# Minibinder design against methyltransferase type 12

The target is a type 12 methyltransferase from Kangiellaceae, or possibly one domain of it. The site combines its N-terminal helix with strands and loops near its C-terminus, and offers aromatic and aliphatic side chains bordered by basic ones.

Target sequence: MNGFTRYALKNLKSTGSIAPSSRFLAKKIAKSIPPTAKTLIELGAGDGVITRHLLATMNPDAQLTAYELSDQLLPLLQGIQHPGFSINNHSALELTNDFAADSVDFVLSCLPIALFDEKMKRDLLQQIHQVLSPNGLFVQYQYLPKDRKLIREYFPETKSKWTALNIPPSFVYIAKPAK

Starting minibinder (68 residues): MTEIEKAGLRLALVLVQNGIMPDKDAFEATQKIKDRTAGKSKKEATEIMEGVFSEWFRENGKEDMIPE

This is the structural model for those sequences.
């Protein structure tokens, strides 16, 4: 364990941690849904906390498809009852098999793309770009301030923001396809 | 340790553990946050803490990591 890591862990363990609730972040994410969006995708839905906020905020006639690969998390998502909600229990790298080009209005990704190898990053970004409509929006939440340049190769109009108050800290990229 | 100092410590830890920020610089950032946020409101302290990291990214050729 290096010196700073040891120092940081000691000081964080010995003091109480205070962080915004995950529901606060989820509400903020859901506000990024374009008001006219009808076809929405969530990549890496996890336990469904963000999913529930997307469903509550989206248009009543909109459709949200959540991608989650984990069989252990799937029952939590299956517990969500909403007429516009469906689940894909397969890889997000199959996105273009599931959706036509230019057919999606909003893609939220909480996948840890910073940990993906280069080929996997590019494959995912190409597929997201392909399915997004010209006026669609891609939002990526991740734990490292990496890959902005790569995202901009596919989405020239990408803005980055951060929220260090979460545990763990997270970075947000907000991208338009510029088609 | 204040809430903002803890947030800065968590961010520095993430950057160190991923090989982005050296230990020496992480210790310095932590100290800068402590010194510069003393007596500040939560809003001001948040901006100062984020500014410490933005300064560091800029000075170390990591401008692509600075939020816009």
């Amino acid at each position: 364990m290096n010196g700073f890591t040891r120092y940081a862990l000691k000081n964080l363990k010995s003091t109480g941690s205070i962080a915004p609730s995950s529901r606060f972040l989820a509400k903020k994410i859901a506000k990024s849904i374009p008001p006219t969006a009808k076809t929405l995708i969530e990549l890496g839905a996890g336990d469904g906390v963000i999913t529930r906020h997307l469903l509550a905020t989206m248009n009543p006639d909109a459709q949200l498809t959540a991608y989650e690969l984990s069989d252990q998390l799937l029952p939590l998502l299956q517990g969500i009852q909403h007429p516009g909600f469906s689940i894909n229990n397969h890889s997000a790298l199959e996105l273009t098999n599931d959706f036509a080009a230019d057919s999606v209005d909003f893609v939220l990704s909480c996948l840890p793309i910073a940990l993906f190898d280069e080929k996997m990053k590019r494959d995912l970004l190409q597929q997201i770009h392909q399915v997004l409509s010209p006026n669609g929006l891609f939002v990526q939440y991740q734990y490292l301030p990496k890959d902005r340049k790569l995202i901009r190769e596919y989405f020239p109009e990408t803005k980055s923001k951060w929220t260090a108050l979460n545990i763990p800290p997270s970075f947000v990229y907000i991208a338009k396809p510029a088609k | 340790m204040t809430e903002i100092e803890k947030a800065g410590l968590r961010l520095a830890l993430v950057l160190v553990q991923n090989g982005i920020m050296p230990d020496k610089d992480a210790f310095e950032a932590t100290q800068k946050i402590k010194d510069r946020t003393a007596g500040k409101s939560k809003k001001e302290a948040t901006e100062i803490m984020e500014g410490v990291f933005s300064e560091w990214f800029r000075e170390n050729g990591k401008e692509d990591m600075i939020p816009e």

All structures and binding outcomes here are computed predictions, and none comes from an experiment. Each mutant is made from the running best, initially the starting design, and compared with it. Substitutions are always in the binder, and target residues are labelled as such.

1. R10L is predicted to be tolerated, with no gain, and is not kept. In helix 1, R10 rests against target L12, I167 and P169 and hydrogen-bonds to target S17. Leucine keeps the first two contacts, trades target P169 for P168 and loses the hydrogen bond. Several other contacts shift too, but the result suggests that nonpolar packing suffices here.

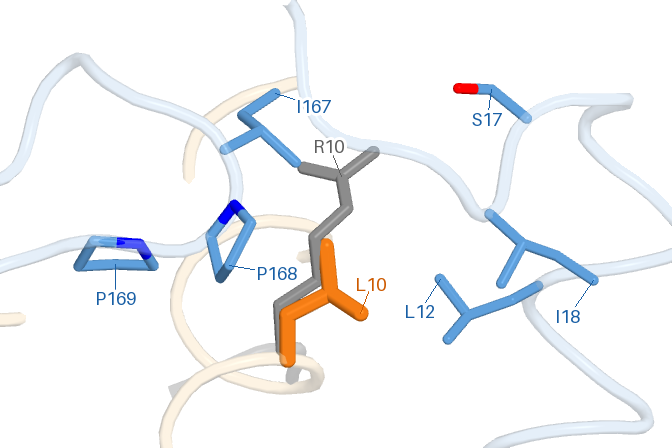
R10L near target L12, S17, I167, P168 and P169, with the old side chain gray, the new one orange and target residues blue. In every panel, a dashed line is a polar contact in that particular model; the text follows the consensus of the predictions, so the two can differ.

2. E68I leaves predicted binding about the same, so the starting design stays. The terminal glutamate forms salt bridges with target R148 and R152. Isoleucine packs against those arginines instead and retains the backbone pairing with target S160, while binder D64 gains contacts with target R148 and K149. These gains may offset the lost charge pairs.

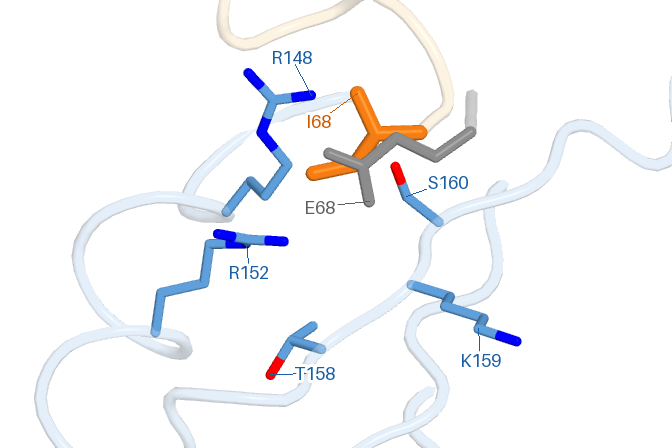
E68I with target R148, R152 and S160.

3. I66E is predicted to improve binding and becomes the running best. In the binder's C-terminal strand, I66 offers only a backbone hydrogen bond to target R148. E66 pairs its backbone with target S160 and W162 and forms a salt bridge with target K161. The charge pair plausibly helps align the two strands. Elsewhere, binder A7, L11 and V14 gain contacts, while N18, E63 and M65 lose some.

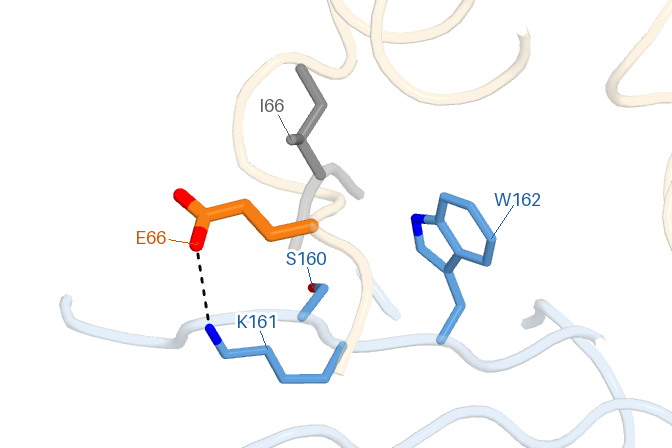
I66E with target S160, K161 and W162, the old binder laid onto the new pose.

4. I4L/D23H/E50V is inferior by the score and is dropped. In helix 2, D23 hydrogen-bonds to the backbone of target G3 and F4, whereas histidine only lies against target F4. Binder position 4 has little contact in either form, and position 50 stays on target W162. Aspartate suits the exposed backbone at the start of a helix, so its loss may matter, but the three effects cannot be separated.

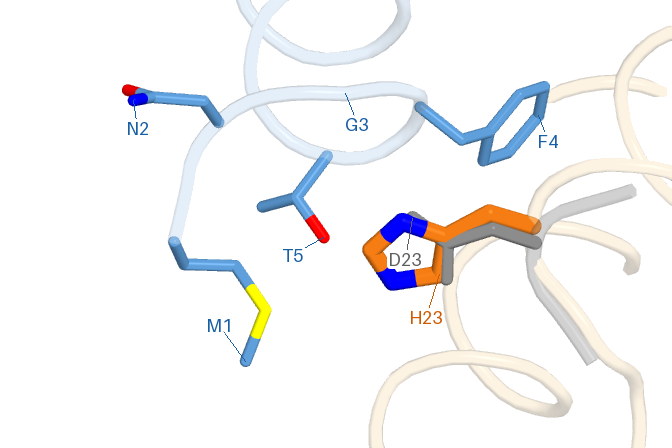
D23H beside target N2, G3 and F4.

5. L11F/F27K/K62L is predicted to improve binding greatly, and all three substitutions are carried forward. In helix 1, F11 meets the same target residues as leucine (W162, A164, P169 and F171), and its larger ring may fill this hydrophobic pocket better. K27 in helix 2 keeps target F4 but gives up target G3 and Y7. In the loop after helix 3, L62 packs against target R148, which lysine only grazes. The gain belongs to the set, since none is tested alone.

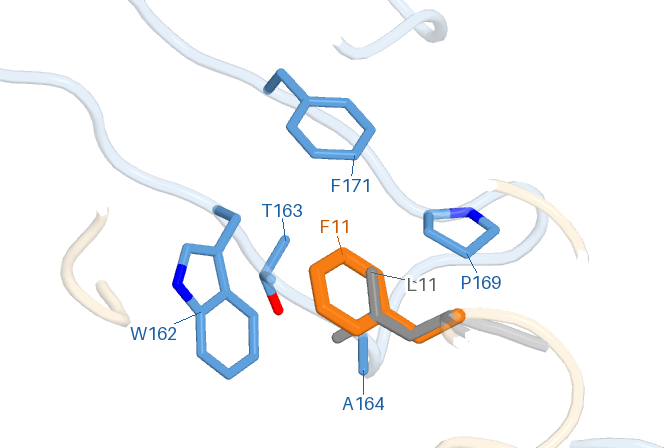
L11F among target W162, A164, P169 and F171.

6. F11Y is predicted to be severely damaging and is rejected. Phenylalanine sits among target W162, A164, P169 and F171, but the tyrosine mutant cannot be placed reliably on the target, so its contacts are unknown. Only a hydroxyl is added, which suggests that the pocket lacks either the room or a hydrogen-bond partner for it.

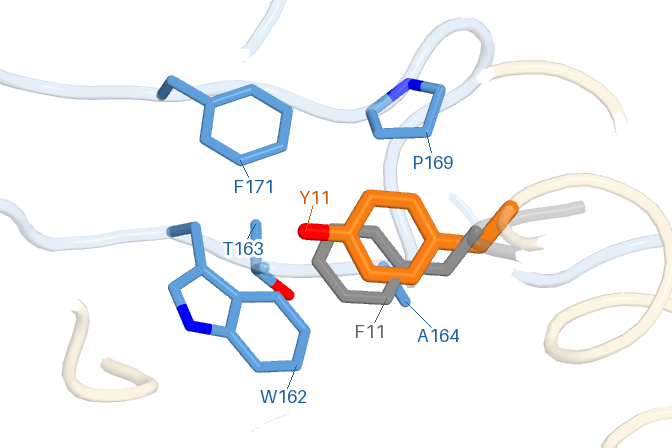
F11Y with target W162, A164, P169 and F171.

7. V14L is predicted to impair binding, and valine stays. Both side chains reach from helix 1 to target P145, P169 and F171, but in the mutant the neighbouring binder L15 loses target P145 and F171. The longer side chain may hold this part of the helix away from the surface.

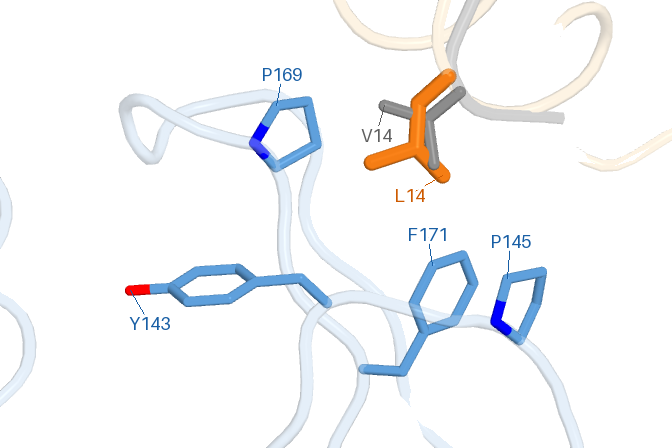
V14L facing target Y143, P145, P169 and F171.

8. E68I, made on the current running best, is predicted to be advantageous and is kept. By now E68 occupies a different spot than in mutant 2, forming a salt bridge with target K28 and pairing with the backbone of target W162. Isoleucine preserves that pairing and packs against target L25, K28, K161, W162, T163 and V172. This more hydrophobic setting probably explains why a previously neutral substitution now helps, despite losing the salt bridge and some packing by binder L15, L62 and M65.

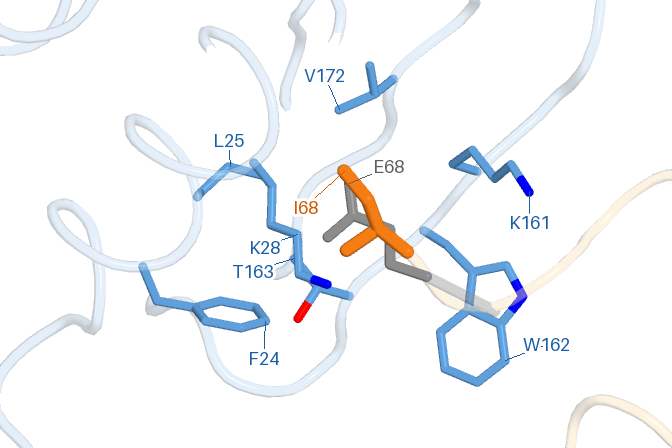
E68I among target L25, K28, K161, W162, T163 and V172.

9. V16I makes no appreciable difference to the score and is not adopted. Either residue in this helix 1 position contacts only target F4, so the extra carbon finds no new partner.

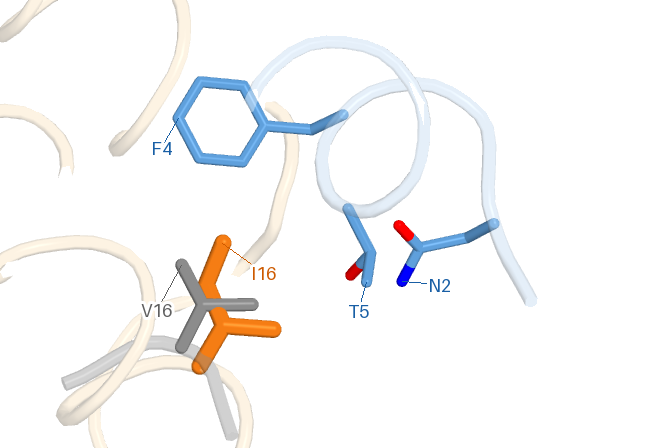
V16I near target N2, F4 and T5.

10. L9M is predicted to be neutral, leaving the running best unchanged. From helix 1, L9 lies along target F4, Y7, A8 and L12. Methionine exchanges target F4 for N11, while binder T30 picks up target F4. The packing seems to be redistributed without net benefit.

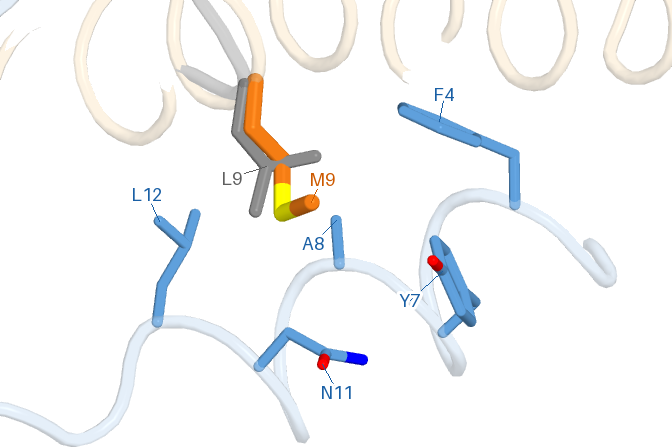
L9M alongside target F4, Y7, A8, N11 and L12.

11. D64L is predicted to be damaging and is discarded. From the loop before the binder's strand, D64 forms salt bridges with target R148 and R152 and a hydrogen bond with target S160. Leucine can make none of these and merely brushes target R152 and S160. This basic patch appears to favor a carboxylate at position 64.

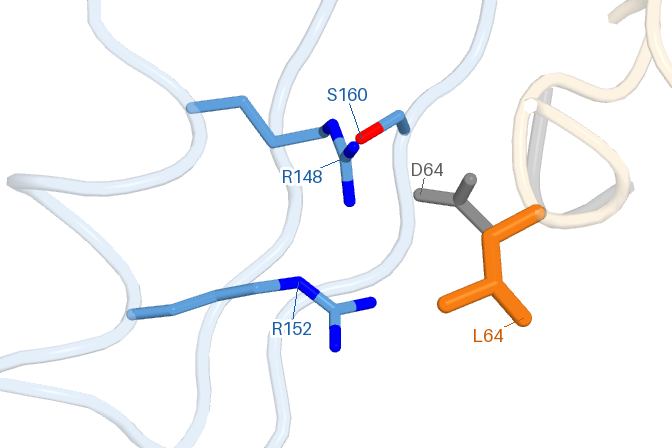
D64L with target R148, R152 and S160.

12. K6N comes out level by the score, and lysine is retained. K6, early in helix 1, leans on target L12 and T15, while the shorter asparagine has only glancing contact with target L12 and S17. The lysine's packing apparently contributes little.

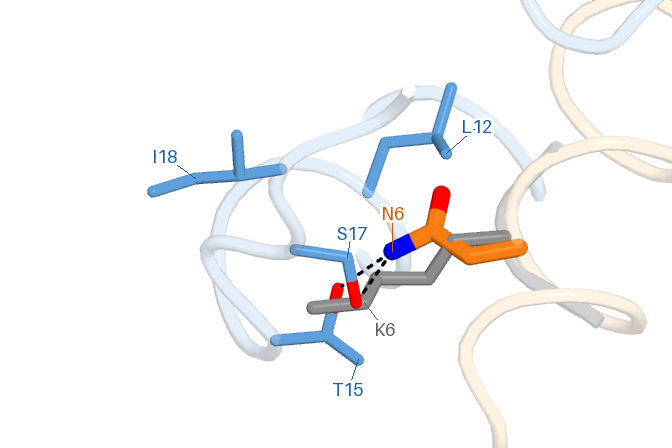
K6N near target L12, T15 and S17.

13. V14L/D23T/F57I is predicted to impair binding and is not kept. L14 retains the contacts of valine, and I57 in helix 3 still meets target W162. T23 keeps target F4 but loses the hydrogen bond and packing with target N2. Binder D64 also lets go of target S160, and binder M65 of target W162. V14L is unfavorable alone and could account for the result, leaving the other two effects uncertain.

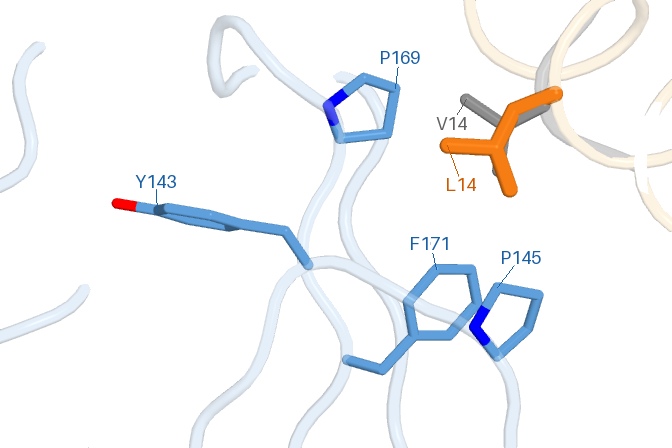
V14L, from the triple mutant, with target Y143, P145, P169 and F171.

14. A12L is predicted to be tolerated but does not replace the running best. Alanine and leucine both touch target F4 from helix 1, and binder A7 loses target A164 in the mutant. There seems to be room for more bulk here, but no reward for it.

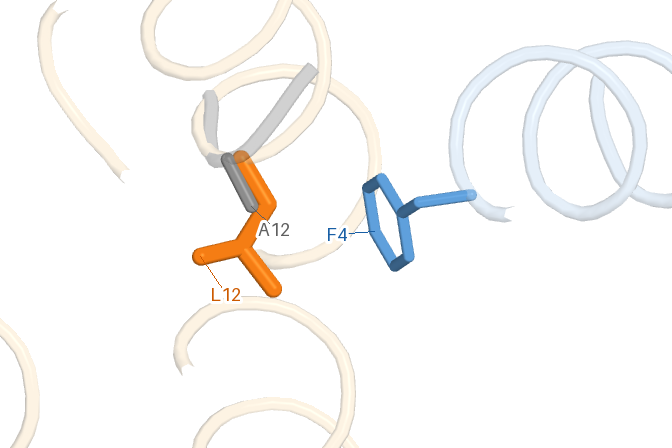
A12L beside target F4.

15. With D23E/K27M/Q31K, all in helix 2, predicted binding is essentially unchanged, and the set is left out. E23 keeps target F4 but loses target N2, M27 adds target Y7, and position 31 makes no lasting contact in either form. Binder L13 also gains target F4. Either the hydrogen bond to target N2 is dispensable or the added packing compensates for it.

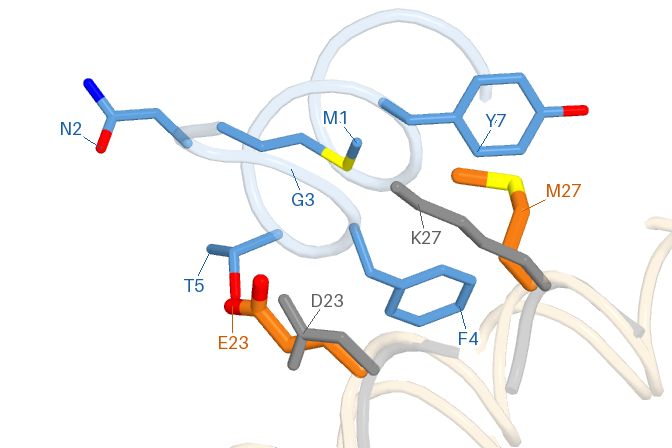
D23E and K27M near target N2, G3, F4 and Y7.

16. R10M/F11L/M65K is far inferior by the score and is rejected. In the running best, R10 contacts target L12, I167 and P169, while F11 and M65 both press against target W162 and F171. The mutant yields no dependable model of the complex. Shrinking F11 while placing a charge beside the same aromatic residues is a plausible cause. Earlier designs do dock with L11, however, so that reversal alone may not explain it.

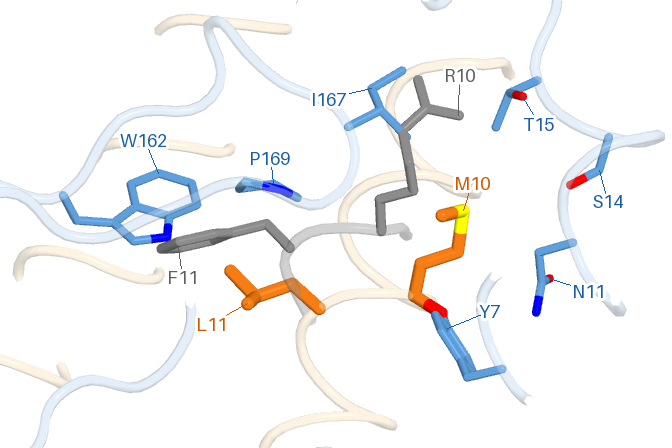
R10M and F11L with target N11, T15, W162, I167 and P169.

17. L9N has little effect on predicted binding and is not carried forward. Asparagine gives up leucine's packing with target F4, Y7, A8 and L12, and binder R10, A12 and L13 also lose contacts with that target helix. The contacts do not explain why so much loss is tolerated.

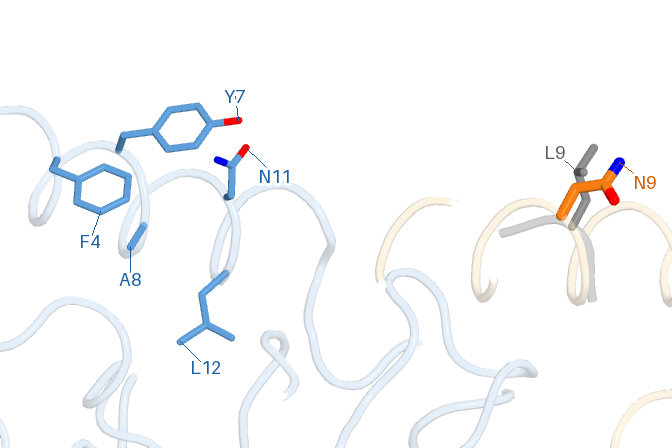
L9N alongside target F4, Y7, A8, N11 and L12.

The best design overall is mutant 8, which carries L11F/F27K/K62L/I66E/E68I. It is predicted to bind far better than the starting design, and its interface is modelled with confidence.

Final sequence: MTEIEKAGLRFALVLVQNGIMPDKDAKEATQKIKDRTAGKSKKEATEIMEGVFSEWFRENGLEDMEPI

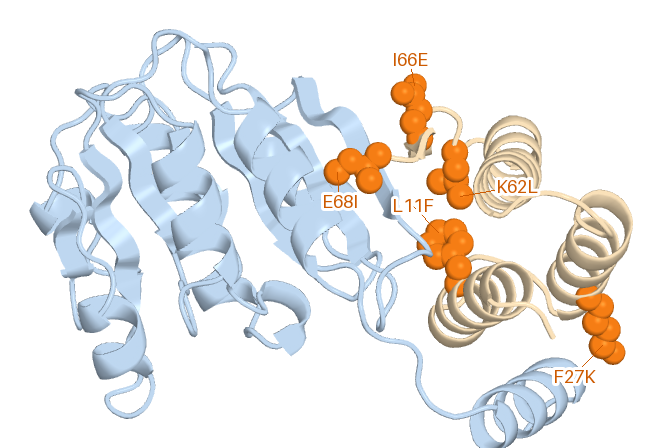
The whole final complex, with the target pale blue, the binder pale orange and side chains that differ from the start as orange spheres.

Against this target, the predictions favor a hydrophobic core over target P145, W162, A164, P169 and F171. Phenylalanine at binder position 11 and a compact valine at 14 suit this surface, with binder F53, F57 and M65 also covering target W162. They also favor a C-terminal segment that pairs with the backbone of target S160 and W162. Its preferred side chains are aspartate at 64 for target R148 and R152, glutamate at 66 for target K161, and isoleucine at 68 once it can reach target L25 and V172.

The face toward the target's N-terminal helix is more permissive: binder positions 6, 9, 10, 12 and 16 each accept the single substitutions tried, without predicted gain. The changes to avoid, by these predictions, are tyrosine at 11, leucine at 14 or 64 and, less certainly because it is tried only in combination, lysine at 65.